# Mutations in an antibody Fv modelled against FlhC

The chosen surface of FlhC, a flagellar transcriptional regulator from Enterobacterales, posed a mixed chemical problem. Aromatic and methionine side chains, which favor burial, lay among glutamates and loop backbone groups, which need polar partners once water is displaced. All structures and binding effects described here were predicted by computation, not measured.

Target sequence: MSEKSIVQEARDIQLAMELITLGARLQMLESETQLSRGRLIKLYKELRGSPPPKGMLPFSTDWFMTWEQNVHASMFCNAWQFLLKTGLCNGVDAVIKAYRLYLEQCPQAEEGPLLALTRAWTFTIGAVC

Starting Fv: VH: QVQLVESGGGVVQPGRSLRLSCASSGFDIKSYTIHWVRQPPGKGLEWVAFIYIPFNIIYYSDSVKGRFTISRDNSKNTVYLQMNSLRAEDTALYYCARNAYSGDGGVGMRYWGQGTLVTVSS VL: EIVLTQSPSSLSASVQDRVTITCRASQVIIKGLAWFQQKPGKAPKLLIYAADNLLSGVPSRFRGSGSGTDFTLTISSLQPEDFATYYCQQDYSPPPTFGGGTKVDIK

Modelled complex:
Amino acid sequence: MSEKSIVQEARDIQLAMELITLGARLQMLESETQLSRGRLIKLYKELRGSPPPKGMLPFSTDWFMTWEQNVHASMFCNAWQFLLKTGLCNGVDAVIKAYRLYLEQCPQAEEGPLLALTRAWTFTIGAVC
Amino acid sequence: QVQLVESGGGVVQPGRSLRLSCASSGFDIKSYTIHWVRQPPGKGLEWVAFIYIPFNIIYYSDSVKGRFTISRDNSKNTVYLQMNSLRAEDTALYYCARNAYSGDGGVGMRYWGQGTLVTVSS
Amino acid sequence: EIVLTQSPSSLSASVQDRVTITCRASQVIIKGLAWFQQKPGKAPKLLIYAADNLLSGVPSRFRGSGSGTDFTLTISSLQPEDFATYYCQQDYSPPPTFGGGTKVDIK
């Protein structure tokens, strides 16, 4: 039985909105918020106009299959490790800040960034960074 | 809509220089990797060089390193290949190609130009 | 640099045949391998990226497989438009490199 204050739900909604705007998949949203799957899907549809992509990204090193992908992963991981060392942020907040720093360094291609947010997040959980 | 057009090929004597251009339209080169790939007549593909413009990462094949220089002019949306000390084995059709992305990773050389022919002969 | 060895260098086949082309890398490249098709007088065309991902618009009869060092391109039912030269290419470690090519001819 989960208990939620109105304040906790508002914080979760704000976090989910920021993650969705940055491109998070349902996998990350369910892990990092306490919102129900149904509410996350509804929120995703409201923000993106379509349902979230299905499926989970594996926690593995299989993604490091090109040099370009390795460069992007290193940039994100370095930013994330730096932010953790400052002591100013942690958890998903550090992931978000590191990802925004990564995006600033990579002019947006039409297809979007090479490194997706959910993929970057898996690096912080799967001990890849 | 994405288009790459090579130019600057020709017939030159060994030891001379040429500069190739890869003029791009339909996208901004500053966001992408641009490759040079060559193909000697009747032979296979040989990668020559790339520039990953966002981070200014440049690589050359061992066969051209020290003789060829890749560069770009973002305002002209154009990548260049300066080819110095040309040899007979540099004779090839030279293509430029652009990487693409899939939303979670790279796709590789999805877009190619038509090529420009370089002939190095006495 | 990573050497890619394609096999066979050429083959002859009939329409509707199953065709298999292999590519072996000199070092582990995980799934950092692409397959290209090239017809005479034309630029190479990307078919498959990351070993097994079919590019949008490429017919489903094309299939890539493999990981590590051993990779395969399979054409399940060869069509007249598939007579071409096929190249593998690795982009796992700079410099990118191409295989020597496999020419698929009409029998």
């Amino acid at each position: 039985m989960s208990e939620k204050s109105i304040v906790q739900e508002a914080r979760d909604i704000q976090l989910a909105m920021e993650l969705i705007t940055l491109g998070a998949r349902l996998q990350m949203l369910e892990s990092e918020t306490q919102l129900s799957r149904g509410r996350l899907i509804k929120l995703y549809k409201e923000l993106r106009g379509s349902p979230p992509p299905k499926g989970m990204l594996p926690f593995s090193t299989d993604w490091f299959m090109t040099w370009e992908q390795n460069v992007h992963a290193s940039m994100f991981c370095n930013a994330w490790q730096f932010l953790l060392k400052t002591g100013l942020c942690n958890g998903v907040d550090a992931v978000i800040k590191a990802y925004r720093l990564y995006l600033e360094q990579c002019p947006q291609a039409e297809e979007g960034p090479l490194l997706a947010l959910t993929r970057a997040w898996t690096f912080t959980i799967g001990a890849v960074c | 809509q994405v288009q790459l057009v090579e130019s600057g090929g020709g017939v030159v004597q060994p030891g001379r220089s040429l500069r190739l251009s890869c003029a791009s339209s339909g996208f901004d080169i500053k966001s992408y990797t641009i490759h040079w790939v060559r193909q000697p007549p009747g032979k296979g593909l040989e990668w020559v060089a790339f520039i990953y413009i966002p981070f200014n990462i440049i690589y050359y094949s061992d066969s051209v390193k020290g003789r060829f220089t890749i560069s770009r002019d973002n305002s002209k949306n154009t990548v260049y290949l300066q080819m110095n000390s040309l040899r007979a084995e540099d004779t090839a059709l030279y293509y430029c190609a652009r990487n693409a992305y899939s939303g979670d990773g790279g796709v590789g050389m999805r877009y190619w130009g038509q090529g420009t022919l370089v002939t190095v002969s006495s | 640099e990573i050497v890619l060895t394609q096999s066979p260098s050429s083959l002859s086949a009939s329409v509707q045949d199953r065709v298999t082309i292999t590519c072996r890398a000199s070092q582990v490249i995980i799934k950092g391998l692409a397959w290209f098709q090239q017809k005479p007088g034309k630029a190479p065309k990307l078919l498959i990226y990351a070993a097994d991902n079919l590019l949008s618009g490429v017919p489903s009869r094309f299939r890539g497989s493999g990981s590590g060092t051993d990779f395969t391109l399979t054409i399940s039912s060869l069509q007249p438009e598939d007579f071409a030269t096929y190249y593998c290419q690795q982009d796992y470690s700079p410099p990118p490199t191409f295989g020597g090519g496999t020419k698929v001819d009409i029998k």

Numbering is sequential along each chain. Binder residues are marked VH or VL, and unmarked residues belong to FlhC. Initially, VH faced the helix bearing Trp67 and Glu68 and the loop from Pro107 to Leu114, while VL met Met65 through Trp67. Each variant was compared with its parent sequence, the best design up to that point.

## VL Y92W + VL P94F

In this binder, VL Y92W + VL P94F was predicted to reduce binding sharply. VL Tyr92 had packed on Met65 and formed a backbone hydrogen bond with Trp67, against which VL Pro94 rested. The variant yielded no reliable complex. Larger rings may have crowded Trp67, or removing proline may have loosened CDR-L3.

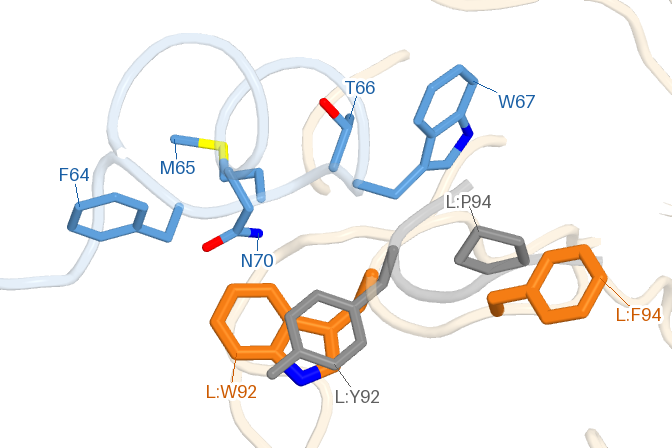
VL Y92W + VL P94F near Met65 and Trp67, with old side chains gray, new ones orange and target residues blue. Each close-up shows one of several predicted models, with close polar atoms joined by dashes; the description keeps to bonds found in a majority of the models.

## VH P54S + VH A100S

The VH P54S + VH A100S variant was expected to bind more strongly than the parent sequence, and replaced it. VH Ser54 kept the proline's contact with Pro107. Where VH Ala100 had only grazed Glu111, serine hydrogen-bonded to it, and VH Tyr32 gained packing on the same glutamate. A small donor plausibly suited this carboxylate, although neither mutation was tested alone.

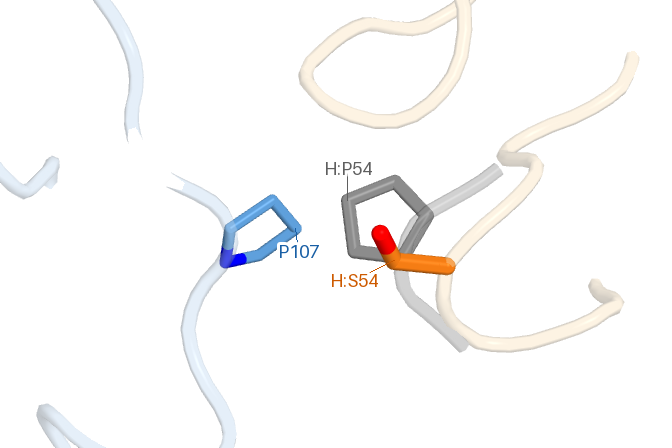
VH P54S beside Pro107.

## VH T33P + VH G106D

Applied to this binder, VH T33P + VH G106D was predicted to benefit binding, and both mutations were carried forward. VH Pro33 gave up the threonine's hydrogen bond to Glu68 but packed on Trp67 and Glu68. VH Gly106 had offered a backbone hydrogen bond to Gln69; aspartate instead hydrogen-bonded to Thr66 and packed on Thr66 and Gln69.

Elsewhere, VH Tyr52 gained contact with Pro107, while VH Asp104 lost its hydrogen bonds to Trp63. The gains apparently outweighed both the losses and the placement of a negative charge near Glu68.

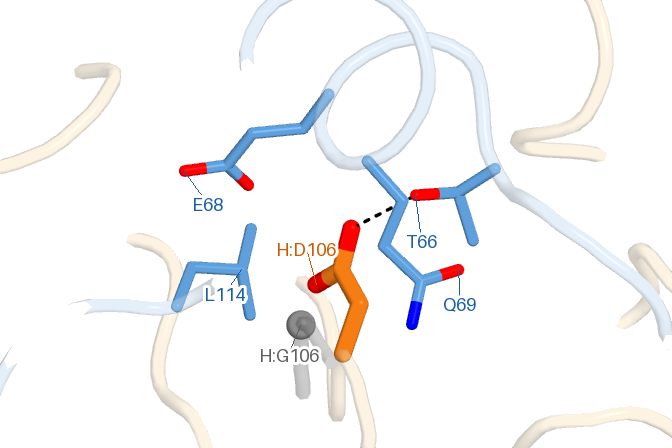
VH G106D among Thr66, Glu68, Gln69 and Leu114.

## VH S31Y + VH Y52L

In the model, VH S31Y + VH Y52L greatly weakened binding, and no dependable pose emerged. VH Ser31 had hydrogen-bonded to the Gln108 backbone. VH Tyr52 had packed on Trp67, Glu68 and Pro107 while hydrogen-bonding to Glu68 and His72. Leucine could not fill that polar role, though the added bulk at VH 31 may also have mattered.

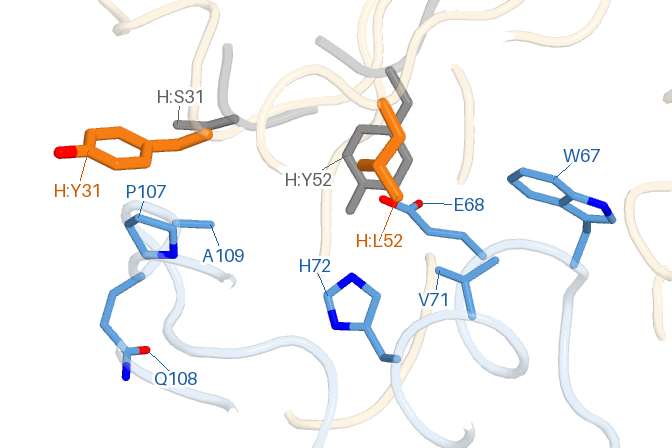
VH Y52L + VH S31Y near Trp67, Glu68, His72, Pro107 and Gln108.

## VH D106Q + VL S93L

Weaker binding than the parent sequence was predicted for the VH D106Q + VL S93L variant. VH Gln106 packed on Thr66, Glu68 and Gln69 and removed the like-charge pairing, but lacked the aspartate's hydrogen bond to Thr66. VL Leu93, like the serine, scarcely reached Trp67. The lost bond may have been worth more than the relief from repulsion.

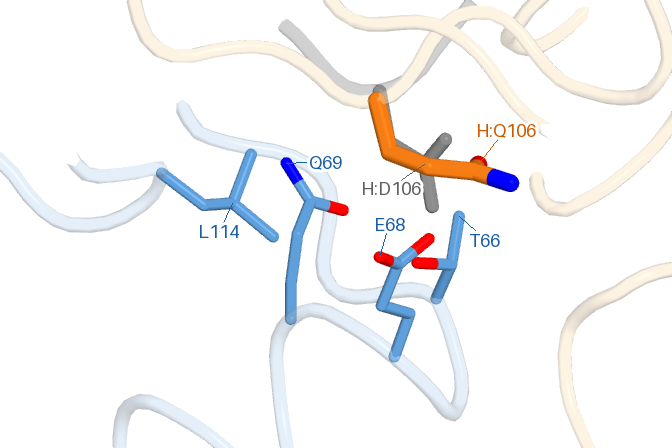
VH D106Q among Thr66, Glu68, Gln69 and Leu114.

## VH D106R + VL G32S

VH D106R + VL G32S was predicted to be highly detrimental to binding. VH Arg106 formed a salt bridge with Glu68 but lost the Thr66 hydrogen bond and Gln69 packing. VL Gly32 had brushed Phe64, whereas serine packed on Met65 and hydrogen-bonded to its backbone.

Meanwhile, VL Ile30 and VL Lys31 lost contact with Phe64, and VH Ser100 lost its bond to Glu111. The new polar contacts seemed to come at the expense of the surrounding fit.

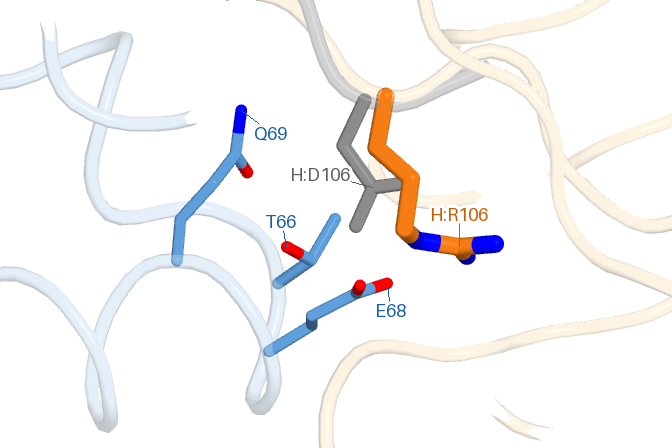
VH D106R near Thr66, Glu68 and Gln69.

## VH S31G + VH F55Y

In this binder, VH S31G + VH F55Y caused a large drop in predicted binding, and the complex could not be placed reliably. Glycine removed the hydroxyl of a serine that had bonded to the Gln108 backbone. VH Phe55 had nestled among Val71, His72, Met75 and Pro107, a largely nonpolar patch where a tyrosine hydroxyl may have lacked room or a partner.

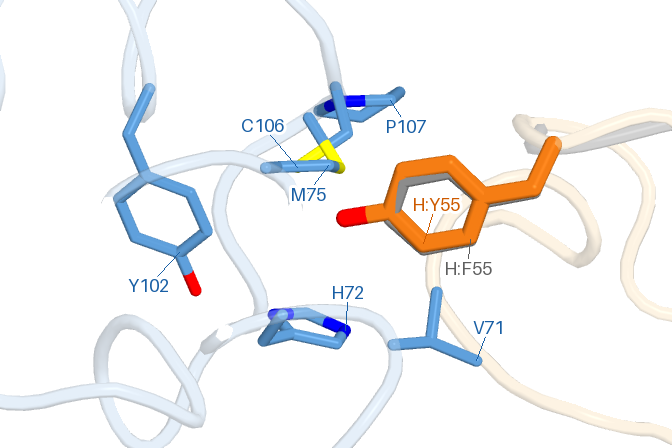
VH F55Y near Val71, His72, Met75 and Pro107.

## VH D106W + VL G32S

The VH D106W + VL G32S variant was expected to bind more weakly than the parent sequence. VH Trp106 extended the packing to Leu114 and hydrogen-bonded to Glu68 instead of Thr66, while VL Ser32 again engaged Met65. However, VH Pro33 lost its packing on Trp67 and Glu68, and VH Tyr52 lost its bond to Glu68, suggesting that the indole disturbed its neighbors.

With VL G32S common to both variants, tryptophan appeared less damaging than arginine. Of the residues tried at VH 106, only aspartate hydrogen-bonded to Thr66.

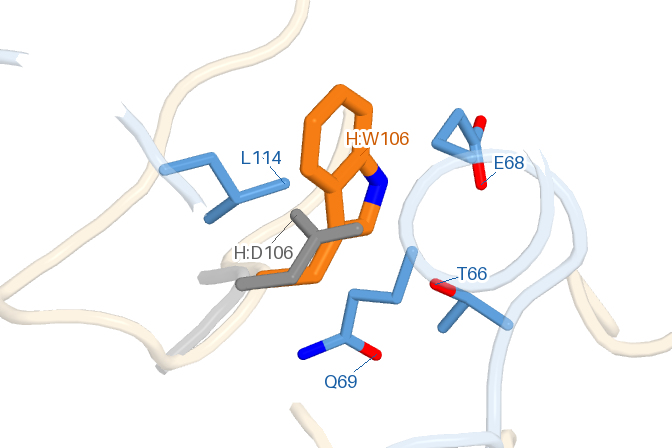
VH D106W among Thr66, Glu68, Gln69 and Leu114.

## VH Y32L + VL I30L

Applied to this binder, VH Y32L + VL I30L was predicted to impair binding severely. VH Tyr32 had packed on Ala109 and Glu111 and hydrogen-bonded to Glu111 and the Glu110 backbone. Leucine retained only the Ala109 contact, and VH Asp104 also lost a backbone bond to Gln69. Because VL Leu30 still packed on Phe64, losing the tyrosine's hold on the acidic loop was the likelier cause.

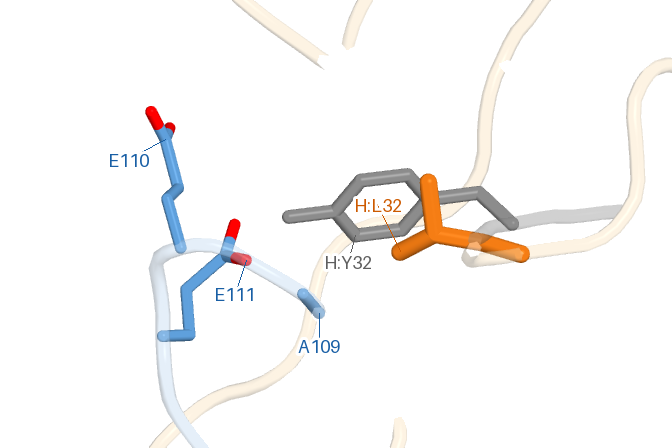
VH Y32L beside Ala109, Glu110 and Glu111.

## VH F55N + VL K31F

VH F55N + VL K31F reduced modelled binding substantially and left no credible pose. The smaller, polar asparagine was probably a poor substitute for the VH Phe55 ring against Val71 and Met75. VL Lys31 had packed on Phe64, and its replacement by a rigid ring may have contributed.

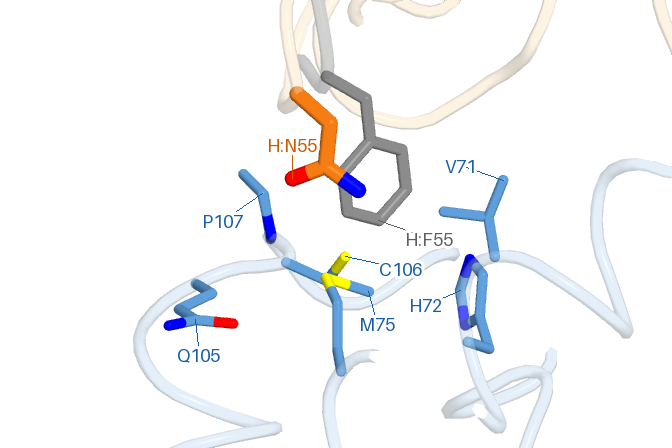
VH F55N near Val71, His72, Met75 and Pro107.

## VH Y52W + VL S93G

For the VH Y52W + VL S93G variant, binding was predicted to be much weaker than for the parent sequence, with no well-defined complex. Tryptophan, like leucine earlier, lacked the hydroxyl of VH Tyr52 and probably could not reproduce its bonds to Glu68 and His72. VL Ser93 had made little contact with Trp67, but glycine could have made CDR-L3 more flexible.

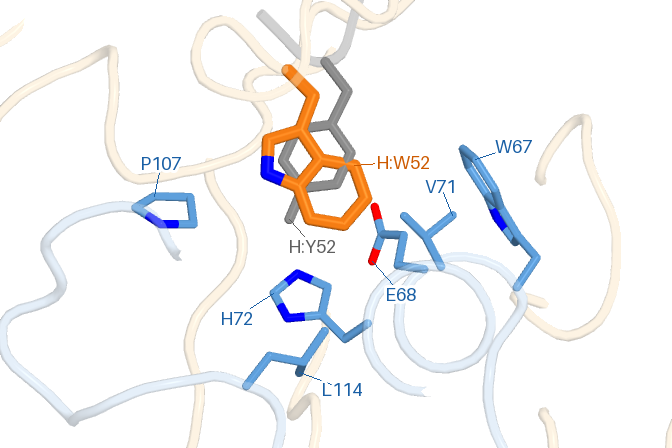
VH Y52W near Trp67, Glu68, His72 and Pro107.

## VH R98S + VL K31Y

VH R98S + VL K31Y was predicted to be very unfavorable for binding, and its placement on FlhC was uncertain. Serine could not replace the salt bridge from VH Arg98 to Glu111. An aromatic residue again replaced VL Lys31 beside Phe64, so the loss could not be assigned to one mutation.

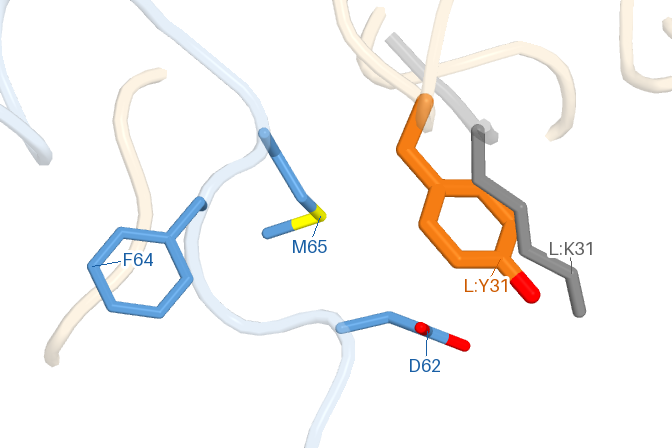
VL K31Y near Asp62, Phe64 and Met65.

## VH K30S + VH F55G

In this binder, VH K30S + VH F55G lowered predicted binding markedly and gave no trustworthy pose. VH Lys30 had only skimmed Pro107, whereas glycine removed the whole VH Phe55 ring from its patch. Together with the tyrosine and asparagine variants, this suggested a need for a nonpolar ring there, although each had carried a second mutation.

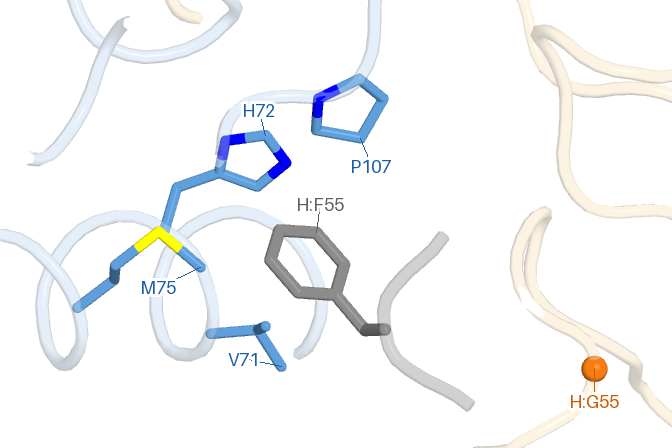
VH F55G near Val71, His72, Met75 and Pro107, with the variant overlaid on the earlier design's pose.

## VH F50I + VL I29W

The VH F50I + VL I29W variant was expected to bind far more weakly than the parent sequence. VH Ile50 still packed on Trp67, as phenylalanine had, while VL Trp29 made no persistent contact where isoleucine had grazed Phe64. VH Ile57 gained contact with Trp67, but VH Pro33 lost it, and VL Ile30 left Phe64. Repacking around Trp67 or distortion of CDR-L1 may have been responsible, but the contacts did not readily explain so large a loss.

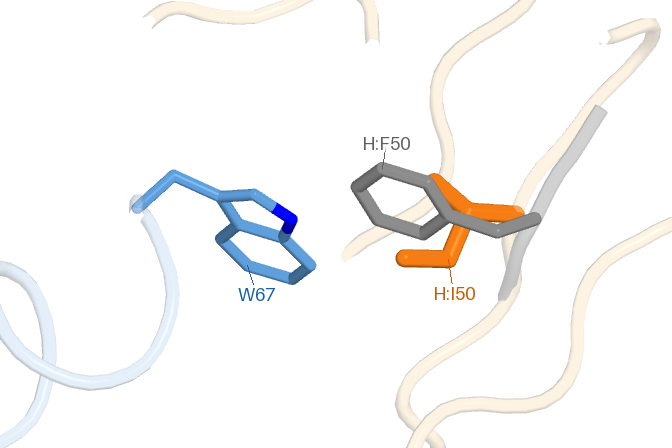
VH F50I beside Trp67.

## VH I57L + VL S93R

Applied to this binder, VH I57L + VL S93R was predicted to benefit binding, and both mutations were kept. VH Leu57 preserved the isoleucine's packing on Val71. Where VL Ser93 had scarcely met Trp67, arginine hydrogen-bonded to the Met65 backbone, and VH Asp106 gained packing on Glu68. A long donor may have reached what serine, leucine and glycine could not, though its contribution was not isolated.

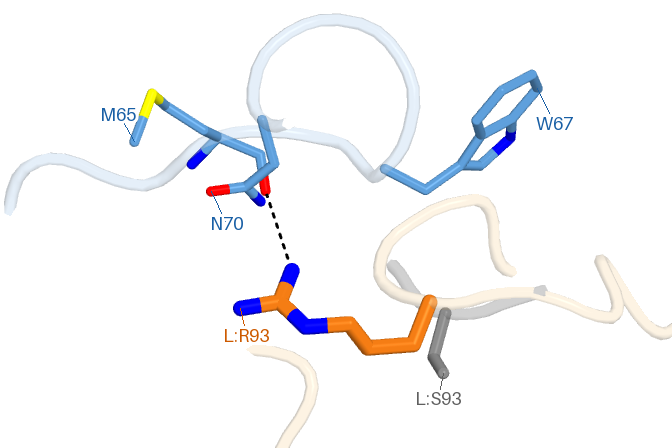
VL S93R near Met65, Trp67 and Asn70.

## The resulting design and the preferences of FlhC

The best design combined VH T33P + VH P54S + VH I57L + VH A100S + VH G106D + VL S93R. It was predicted to bind much more strongly than the starting Fv, with moderate confidence in the modelled interface.

Final Fv: VH: QVQLVESGGGVVQPGRSLRLSCASSGFDIKSYPIHWVRQPPGKGLEWVAFIYISFNLIYYSDSVKGRFTISRDNSKNTVYLQMNSLRAEDTALYYCARNSYSGDGDVGMRYWGQGTLVTVSS VL: EIVLTQSPSSLSASVQDRVTITCRASQVIIKGLAWFQQKPGKAPKLLIYAADNLLSGVPSRFRGSGSGTDFTLTISSLQPEDFATYYCQQDYRPPPTFGGGTKVDIK

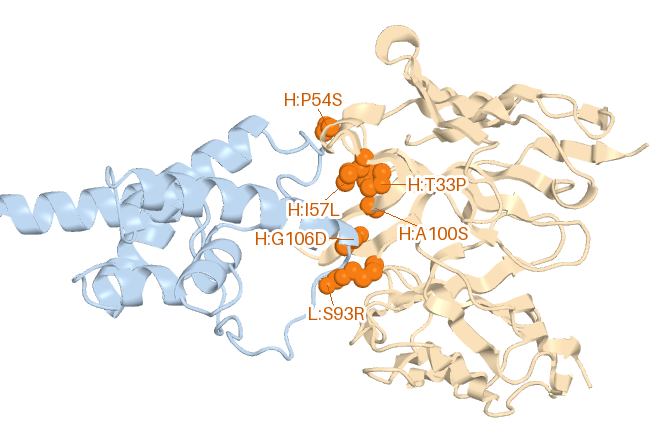
The final complex, with FlhC pale blue, the Fv pale orange and side chains that differ from the start as orange spheres.

Because the mutations came in pairs, preferences at single positions remained inferences. The predictions favored enclosing Trp67 with the rings of VH Pro33, VH Phe50, VH Tyr52 and VL Pro94, while VL Asp91 and VL Tyr92 held its backbone. The patch around Val71 and Met75 suited nonpolar VH Phe55 and VH Leu57, and VL Ile30 and VL Lys31 covered Phe64.

At the acidic positions, the predictions favored donors and positive charge: VH Tyr32, VH Arg98 and VH Ser100 for Glu111, and VH Tyr52, VH Asn99 and VH Tyr101 for Glu68. They also favored a short acceptor at VH 106 for Thr66 and a long donor at VL 93 for the Met65 backbone.

They disfavored variants that replaced VH Tyr32, VH Tyr52, VH Phe55 or VH Arg98, added aromatic bulk to CDR-L1 or CDR-L3, or lengthened the side chain of VH Asp106, even when that produced a salt bridge.